Biochemist: The target is an ArsR family transcriptional regulator from Arcobacteraceae: MVKKAKKDISKNKKNIDYQSKVFALLGSEVRFRIVYLLLNNKELCVCDFCDILEMNQSPISQHLRKLKDAGILENKREKLAIFYFIPYSMREILQLLINSKAKE

The starting binder is a nanobody, numbered sequentially rather than by an antibody scheme: QVQLVESGGGLVQAGGSLRLSCAASGFSSGFSALYWYRQAPGKEREWVAAIDGVTGITEYADSVKGRFTISRDNAKNTVYLQMNSLKPEDTAVYYCYVKRMREYWGQGTQVTVSA

Folding the sequences together gives this model.
């Protein structure tokens, strides 16, 4: 029983560590709200987050960087503007974790 | 309410100069980037220049590089397009544009460059 459980953790370590990181990052109220907003809006820039969350650009940018480094968000450049979005590969799991859809 | 209002258009001879203004209001934390587009009759709207509202970094379409300068007055929340060495092919309606959660367009200002 203990021996099998040790093997199960070791075999799945990469996925377990990544999932643990995702939950830890989403444990922040600010980062949770960022992901929530991007589930409901195709793409947003830093100024949008600042307006909606009533926060300054520097803390918002730090949160966005953490989410991007973990692969939860990506960004794209349209000329000078940088827009953040949830990549297709992450959208289904994040939608399951976060009930953000409004009734239609 | 978000509003973009262009001004400064007019008629000018080739080789002349105009300065366009875009007064932006209703953005509580400002805007990340403001763009100038133009549209000649019967043609598609095309991008001309952009300025980042925070860093001040600018970009220009190849057709206007060296002739046009985009700038911002943060105190007035206004963006300017200085157009020098104007050519007849610069004749168009010029629009300012901001993309946030929604797209915002000004009403446009006419620039006419006579030969």

What does the site look like?

Structural biologist: The target presents a helix carrying Cys47, Asp48, Asp51 and Ile52, preceded by a loop with Glu43, Leu44 and Cys45. Nearby, Arg77 to Phe83 run through strands joined by a turn at Lys79 and Leu80. Every structure and binding outcome here is a computed prediction, with no experimental measurement behind it.

Biochemist: Does the first step, Ser32→Pro with Thr55→Ser, make the nanobody a weaker or stronger partner?

Structural biologist: Neither, by prediction, so the starting sequence remains our working design. It has no reliable placement on the target. In the variant, Pro32 in CDR1 only grazes target Cys45, Cys47 and Ala81, while Ser55 in CDR2 makes no lasting contact.

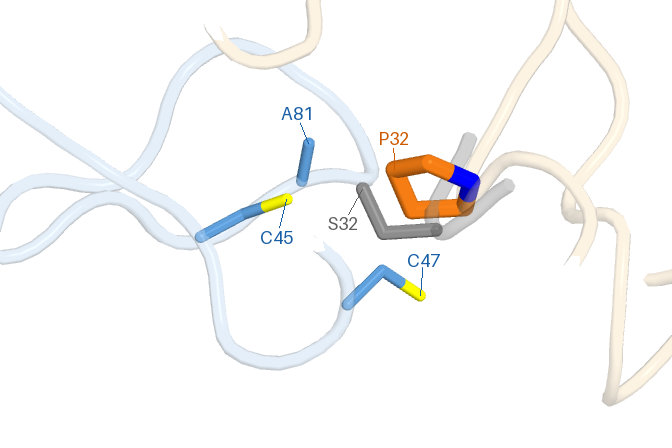
Ser32→Pro is shown with the old side chain gray, the new one orange, and target Cys45, Cys47 and Ala81 blue. These views use one predicted model apiece and draw its polar contacts as dashes; only those that persist from model to model count as bonds in the text.

Biochemist: Should Val54→Tyr with Met101→Thr bind worse than the working design?

Structural biologist: Yes, it is expected to bind worse. CDR2 gains an aromatic ring, and CDR3 trades a long, flexible side chain for a short, branched one. Neither design docks convincingly, so contacts cannot explain the decline.

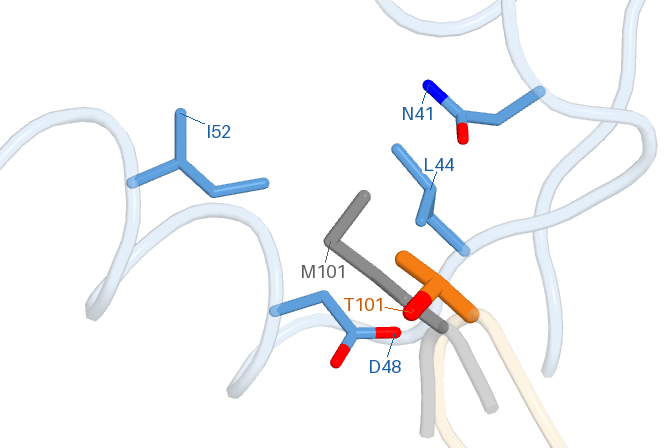
Met101→Thr is shown with target Asn41, Leu44, Asp48 and Ile52.

Biochemist: Tell me whether Thr58→Ile with Met101→Thr gains or loses affinity.

Structural biologist: It loses predicted affinity, again without a dependable placement. Both weaker pairs share Met101→Thr, which casts suspicion on it, but it is never tested alone.

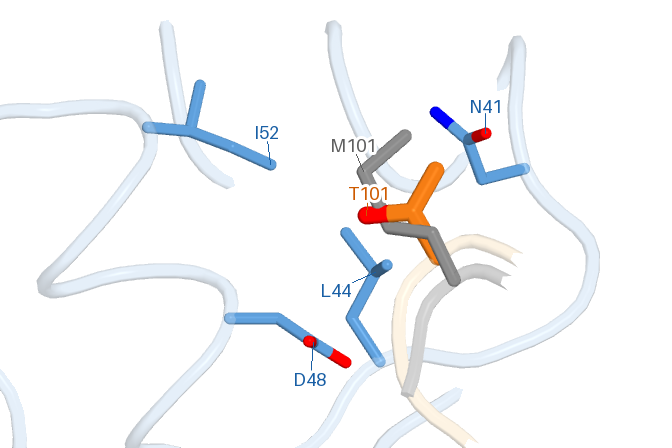
Met101→Thr appears beside target Asn41, Leu44, Asp48 and Ile52.

Biochemist: If I leave out Thr58→Ala, am I missing a better binder?

Structural biologist: No, predicted binding is about the same. Trimming this CDR2 side chain and its hydroxyl leaves the nanobody's position unresolved.

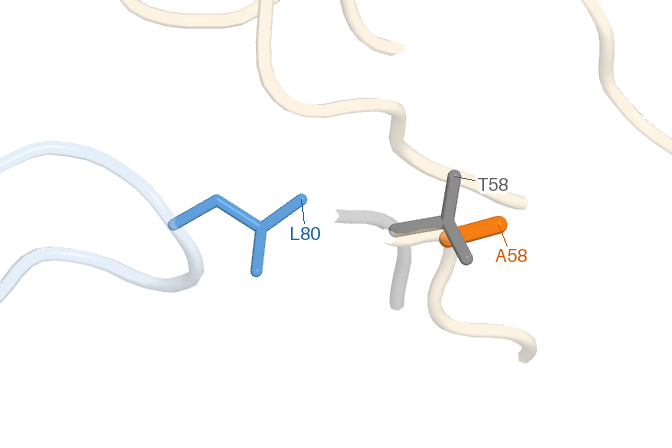
Thr58→Ala is shown with target Leu80.

Biochemist: Verdict on Phe31→Met with Asp52→Ser?

Structural biologist: Neutral, as modelled. CDR1 loses an aromatic ring and CDR2 a negative charge, yet no clear binding arrangement emerges.

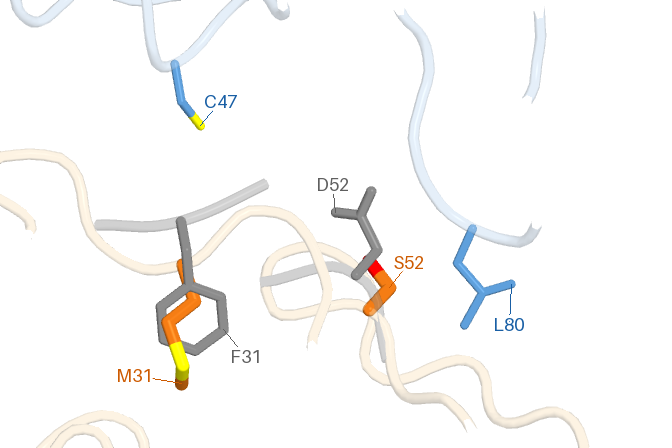
Asp52→Ser and Phe31→Met appear with target Cys47 and Leu80.

Biochemist: Is the variant with Ser32→Leu and Arg100→Asn a weaker or stronger partner?

Structural biologist: Weaker, the prediction suggests. It adds hydrophobic bulk to CDR1 and removes a positive charge from CDR3. Without trustworthy contacts, I cannot say which matters.

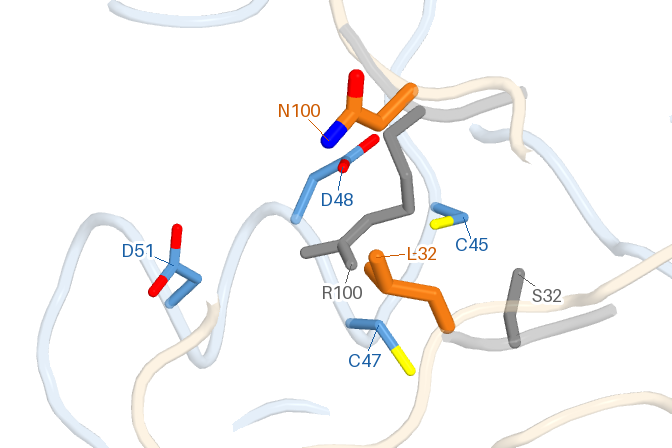
Arg100→Asn and Ser32→Leu appear with target Cys45, Cys47, Asp48 and Asp51.

Biochemist: Should Ser32→Ile alone bind worse than the working design?

Structural biologist: No, about the same is expected. A branched hydrophobic side chain here leaves the docking uncertain.

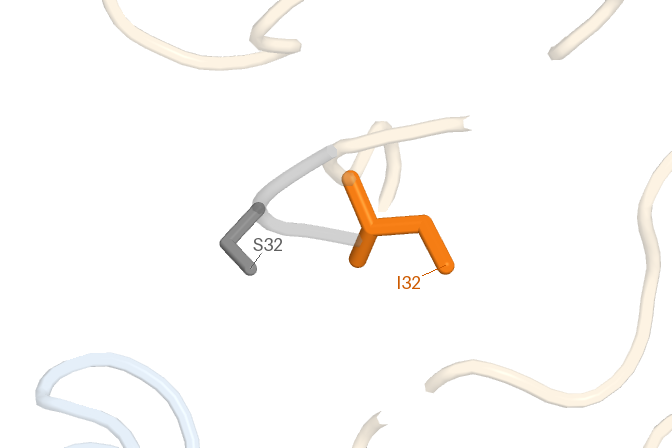
Ser32→Ile is shown with the old binder laid onto the new pose and no target residue close enough to draw.

Biochemist: Does Ala50→Trp with Arg100→Asn gain or lose affinity?

Structural biologist: It loses affinity in the prediction, with no credible interface to inspect. Both pairs that remove binder Arg100 fare worse, hinting that it is useful, although the bulky tryptophan in CDR2 could also hurt.

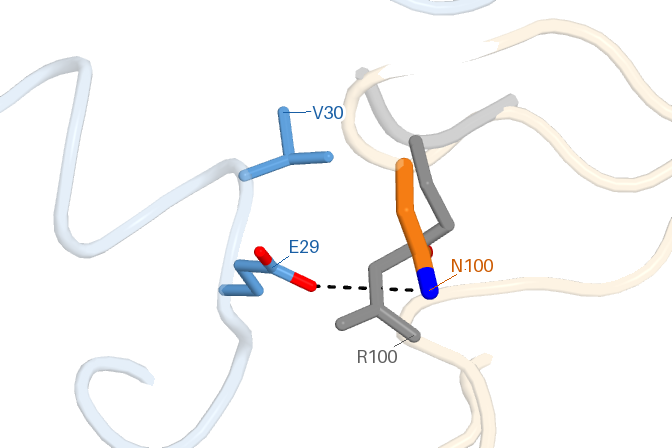
Arg100→Asn appears with target Glu29 and Val30, with the old binder laid onto the new pose.

Biochemist: Would dropping Ser29→Gly mean missing a better binder?

Structural biologist: No, computed binding is about level. Glycine allows CDR1 more flexibility, but the placement stays unsettled, and we keep the starting sequence.

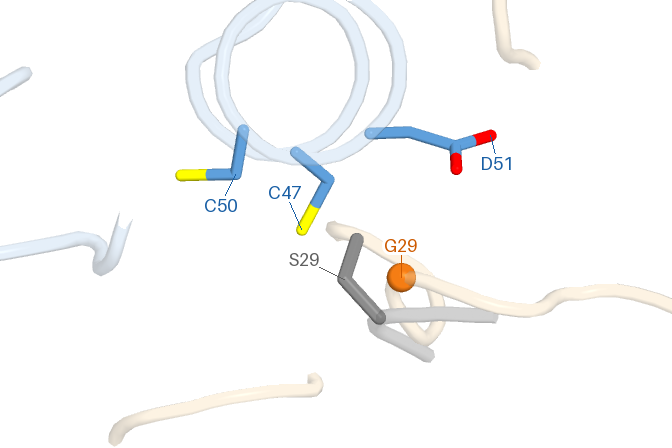
Ser29→Gly is shown with target Cys47, Cys50 and Asp51.

Biochemist: Your verdict on Val54→Lys with Ile57→Asp?

Structural biologist: Beneficial by prediction, and this becomes the working design. With these hydrophobic CDR2 residues replaced by charged ones, the nanobody takes a defined position. Its Lys54 rests against target Gln57, and its Asp57 brushes target Leu80. Charged groups may suit these spots if they stay partly in water, but neither mutation can take the credit alone.

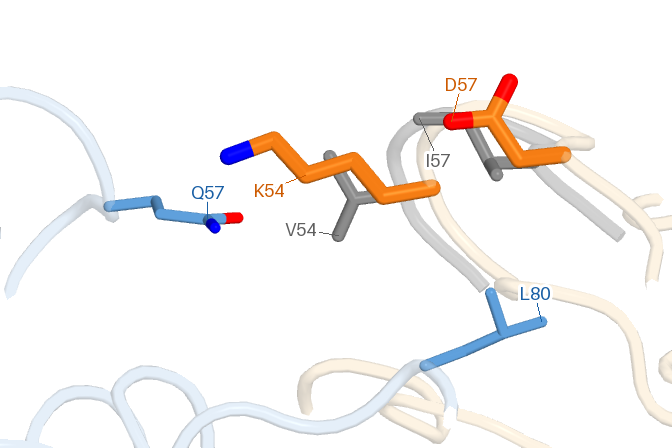
Val54→Lys and Ile57→Asp appear with target Gln57 and Leu80.

Biochemist: On that background, does Ser29→Lys make a weaker or stronger partner?

Structural biologist: Apparently neither, as modelled, so serine stays. Binder Ser29 lies against target Cys47 and hydrogen-bonds to Asp51, including through its backbone. Lysine merely leans on Asp51. Elsewhere, binder Lys99 gains contact with target Glu43 but approaches the similarly charged Lys76, so gains and losses may cancel.

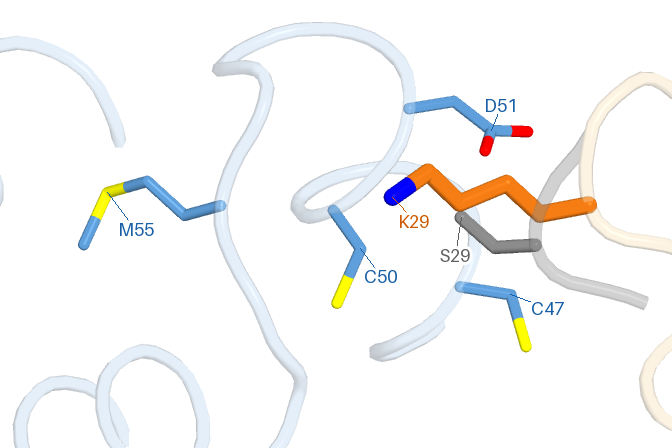
Ser29→Lys is shown with target Cys47, Cys50, Asp51 and Met55.

Biochemist: Should Ser28→Lys with Asp52→Ala bind worse than the working design?

Structural biologist: No, it is predicted to bind far better, and both mutations carry forward. Their own contacts hardly change: residue 28 still skims target Asp51, and residue 52 still meets target Leu80. However, binder Ser32 and Ala33 now settle against target Ala81, and Ser32 hydrogen-bonds to the backbone of Ile82, while binder Ala50 leaves Leu80.

Removing a carboxylate beside a leucine may permit a closer fit. Yet the earlier pair containing Asp52→Ser is neutral, so alanine itself, Lys28 or the changed background may matter too.

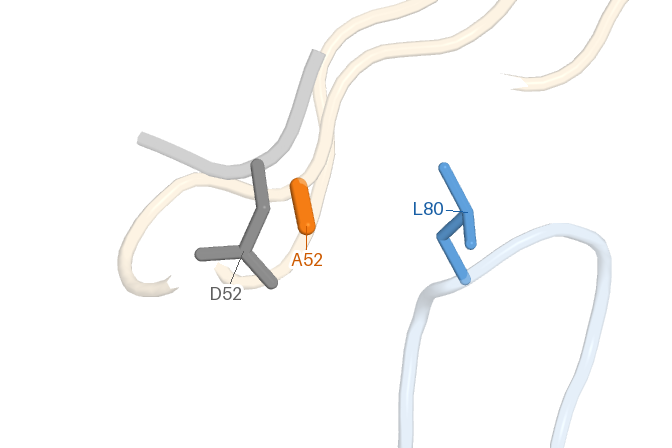
Asp52→Ala is shown with target Leu80.

Biochemist: Tell me whether Ser29→Ala with Arg100→Tyr gains or loses affinity.

Structural biologist: It loses a great deal of predicted affinity. In the working design, Arg100 forms salt bridges with target Asp48 and Asp51 and hydrogen-bonds to the backbone of Cys47, while binder Ser29 also bonds to Asp51. The variant no longer docks reliably, plausibly because it removes both a charge and a hydroxyl that serve this acidic helix.

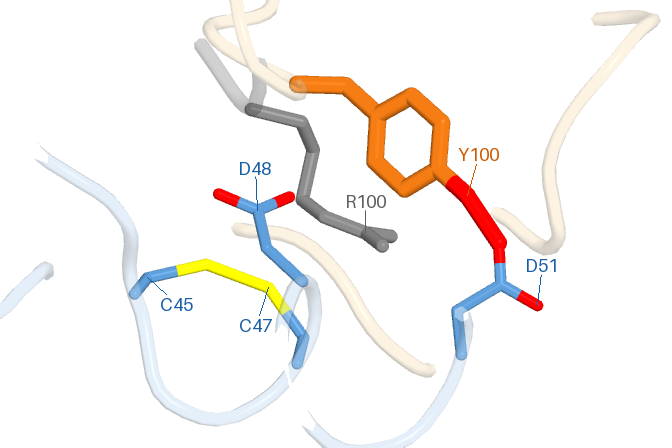
Arg100→Tyr appears with target Cys45, Cys47, Asp48 and Asp51.

Biochemist: Would I miss a better binder by skipping Asp57→Ile with Met101→Glu?

Structural biologist: No, modelled binding falls sharply. Binder residue 57 only grazes target Leu80 either way. Met101, though, nestles against target Leu44, Asp48 and Ile52. Glutamate keeps the backbone hydrogen bond to Asp48 but loses that packing and brings like charges together. Binder Ser32 and Tyr35 also lose bonds to the target backbone at Ile82 and Lys79. I suspect the glutamate, although this step does not isolate it.

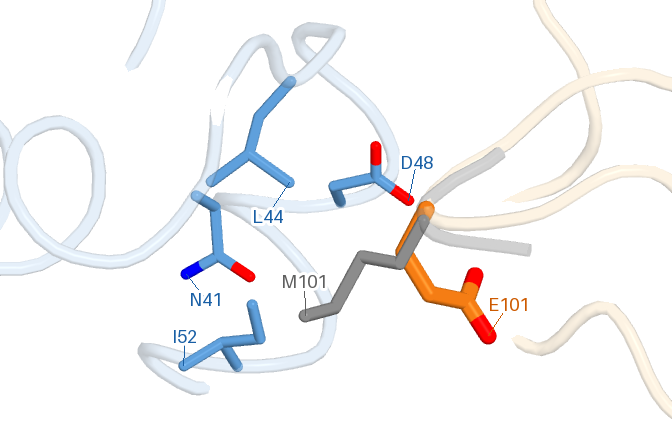
Met101→Glu is shown with target Asn41, Leu44, Asp48 and Ile52.

Biochemist: Verdict on Tyr35→Lys?

Structural biologist: Predicted to be beneficial, so it joins the working design. Like tyrosine, this CDR1 lysine hydrogen-bonds to the backbone of target Glu78 and lies along Lys79. Binder Ala50 now reaches Lys79 too. A slimmer, flexible donor may let the target's turn sit closer, though such similar contacts only partly explain the gain.

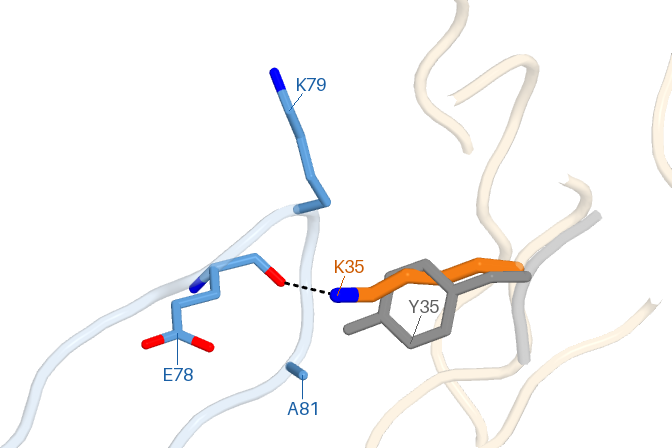
Tyr35→Lys appears with target Glu78, Lys79 and Ala81.

Biochemist: Is the Arg100→Val variant a weaker or stronger partner?

Structural biologist: Far weaker, according to the prediction. Valine touches target Cys45 but cannot replace arginine's salt bridges to Asp48 and Asp51 or its bond to the Cys47 backbone. Binder Ser29 loses its hydrogen bonds to Asp51, although it and Lys28 now press against that residue, and binder Ser32 leaves Cys45. This step isolates Arg100, whose reach and charge seem to hold neighbouring CDR1 in place as well.

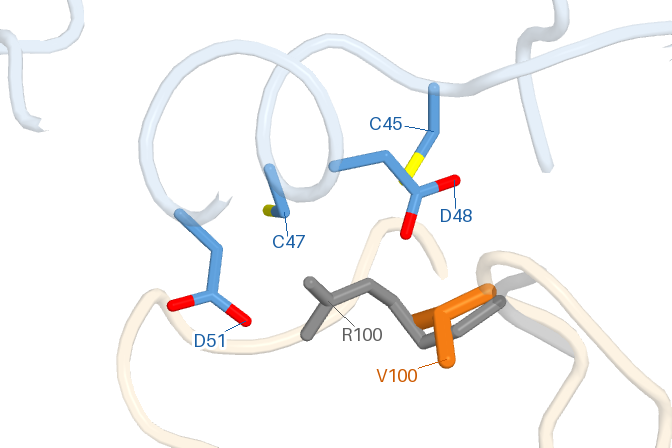
Arg100→Val is shown with target Cys45, Cys47, Asp48 and Asp51.

Biochemist: Should Met101→Lys bind worse than the working design?

Structural biologist: Yes, worse is the expectation. Lysine still touches target Leu44 but loses methionine's packing with Asp48 and Ile52 and the backbone hydrogen bond to Asp48. Alongside the threonine and glutamate variants, this suggests the position needs a long nonpolar side chain, despite the acid nearby.

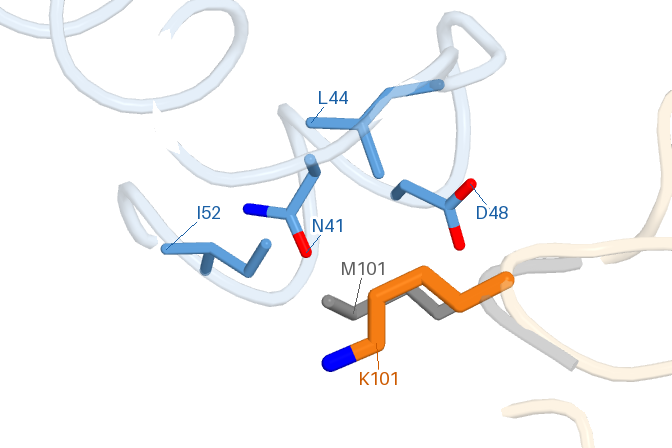
Met101→Lys appears with target Asn41, Leu44, Asp48 and Ile52.

Biochemist: Does Lys28→Tyr with Lys99→Tyr gain or lose affinity?

Structural biologist: Computed affinity drops steeply, and the placement becomes uncertain. In the working design, Lys28 hardly reaches target Asp51, whereas Lys99 in CDR3 forms a salt bridge with target Glu43 and rests on Phe83. Losing Lys99 is the likelier cause, but the mutations are not separated.

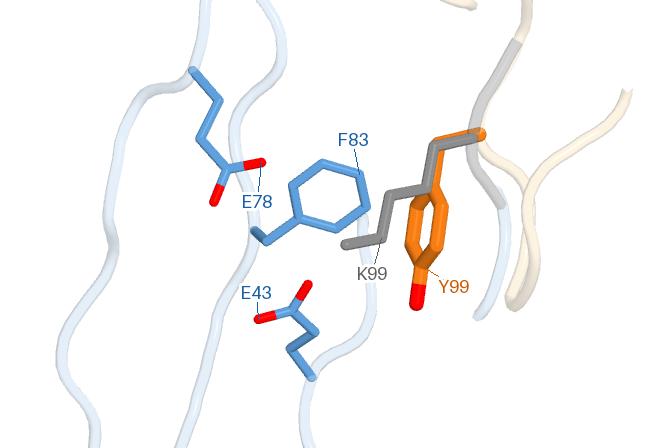
Lys99→Tyr appears with target Glu43, Glu78 and Phe83, with the variant laid onto the earlier design's pose.

Biochemist: If I set aside Ser32→Ile with Lys35→Tyr, am I missing a better binder?

Structural biologist: No, predicted binding is far worse. Isoleucine keeps serine's contacts with target Cys45 and Ala81 and adds Cys47, but has no hydroxyl for the Ile82 backbone. Tyr35 retains lysine's contacts with target Glu78 and Lys79. Elsewhere, binder Ala33 leaves target Ala81, binder Ala50 shifts from Lys79 to Leu80, and binder Glu59 loses its salt bridge to target Arg77.

Restoring tyrosine reverses an earlier gain, and isoleucine may add crowding. Its earlier neutrality could reflect having no settled interface to disturb.

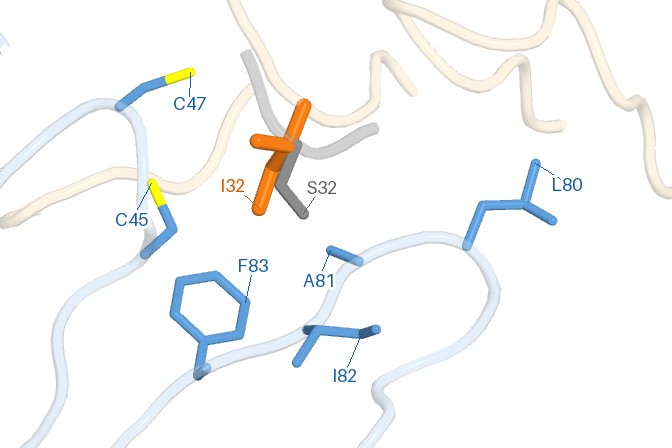
Ser32→Ile is shown with target Cys45, Cys47, Leu80, Ala81, Ile82 and Phe83.

Biochemist: Which design is best overall?

Structural biologist: The one carrying Ser28→Lys, Tyr35→Lys, Asp52→Ala, Val54→Lys and Ile57→Asp. It is predicted to bind far better than the start, with a confidently modelled interface: QVQLVESGGGLVQAGGSLRLSCAASGFKSGFSALKWYRQAPGKEREWVAAIAGKTGDTEYADSVKGRFTISRDNAKNTVYLQMNSLKPEDTAVYYCYVKRMREYWGQGTQVTVSA

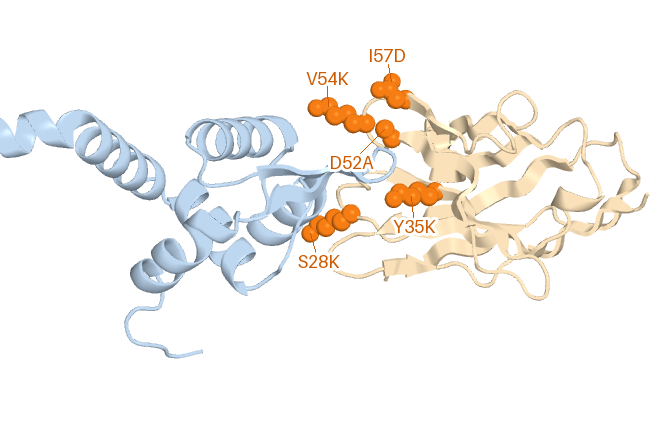
The final complex shows the target in pale blue and the binder in pale orange, with side chains that differ from the start as orange spheres.

Biochemist: So what does this target want from a binder?

Structural biologist: The predictions favor a CDR3 that pairs positive charge with nonpolar packing: Arg100 for target Asp48 and Asp51, Lys99 for target Glu43, and Met101 for target Leu44 and Ile52. Single mutations support Arg100 and Met101 most directly.

In CDR1, they favor small hydrogen-bonding residues, with Ser29 facing target Asp51 and Ser32 the Ile82 backbone, and lysine over tyrosine at 35 for the Glu78 backbone. Around the target's Lys79 to Ala81, the favored binder offers compact Ala33, Ala50 and Ala52, with framework Trp47 against Lys79 and Glu59 pairing with target Arg77. Support for binder Lys28, Ala52, Lys54 and Asp57 comes only from paired mutations.

The predictions argue against replacing Arg100 with an uncharged residue or putting either charge at binder position 101. More tentatively, they discourage giving up Lys99 or trading the hydroxyl of Ser32 for hydrophobic bulk once the interface has formed.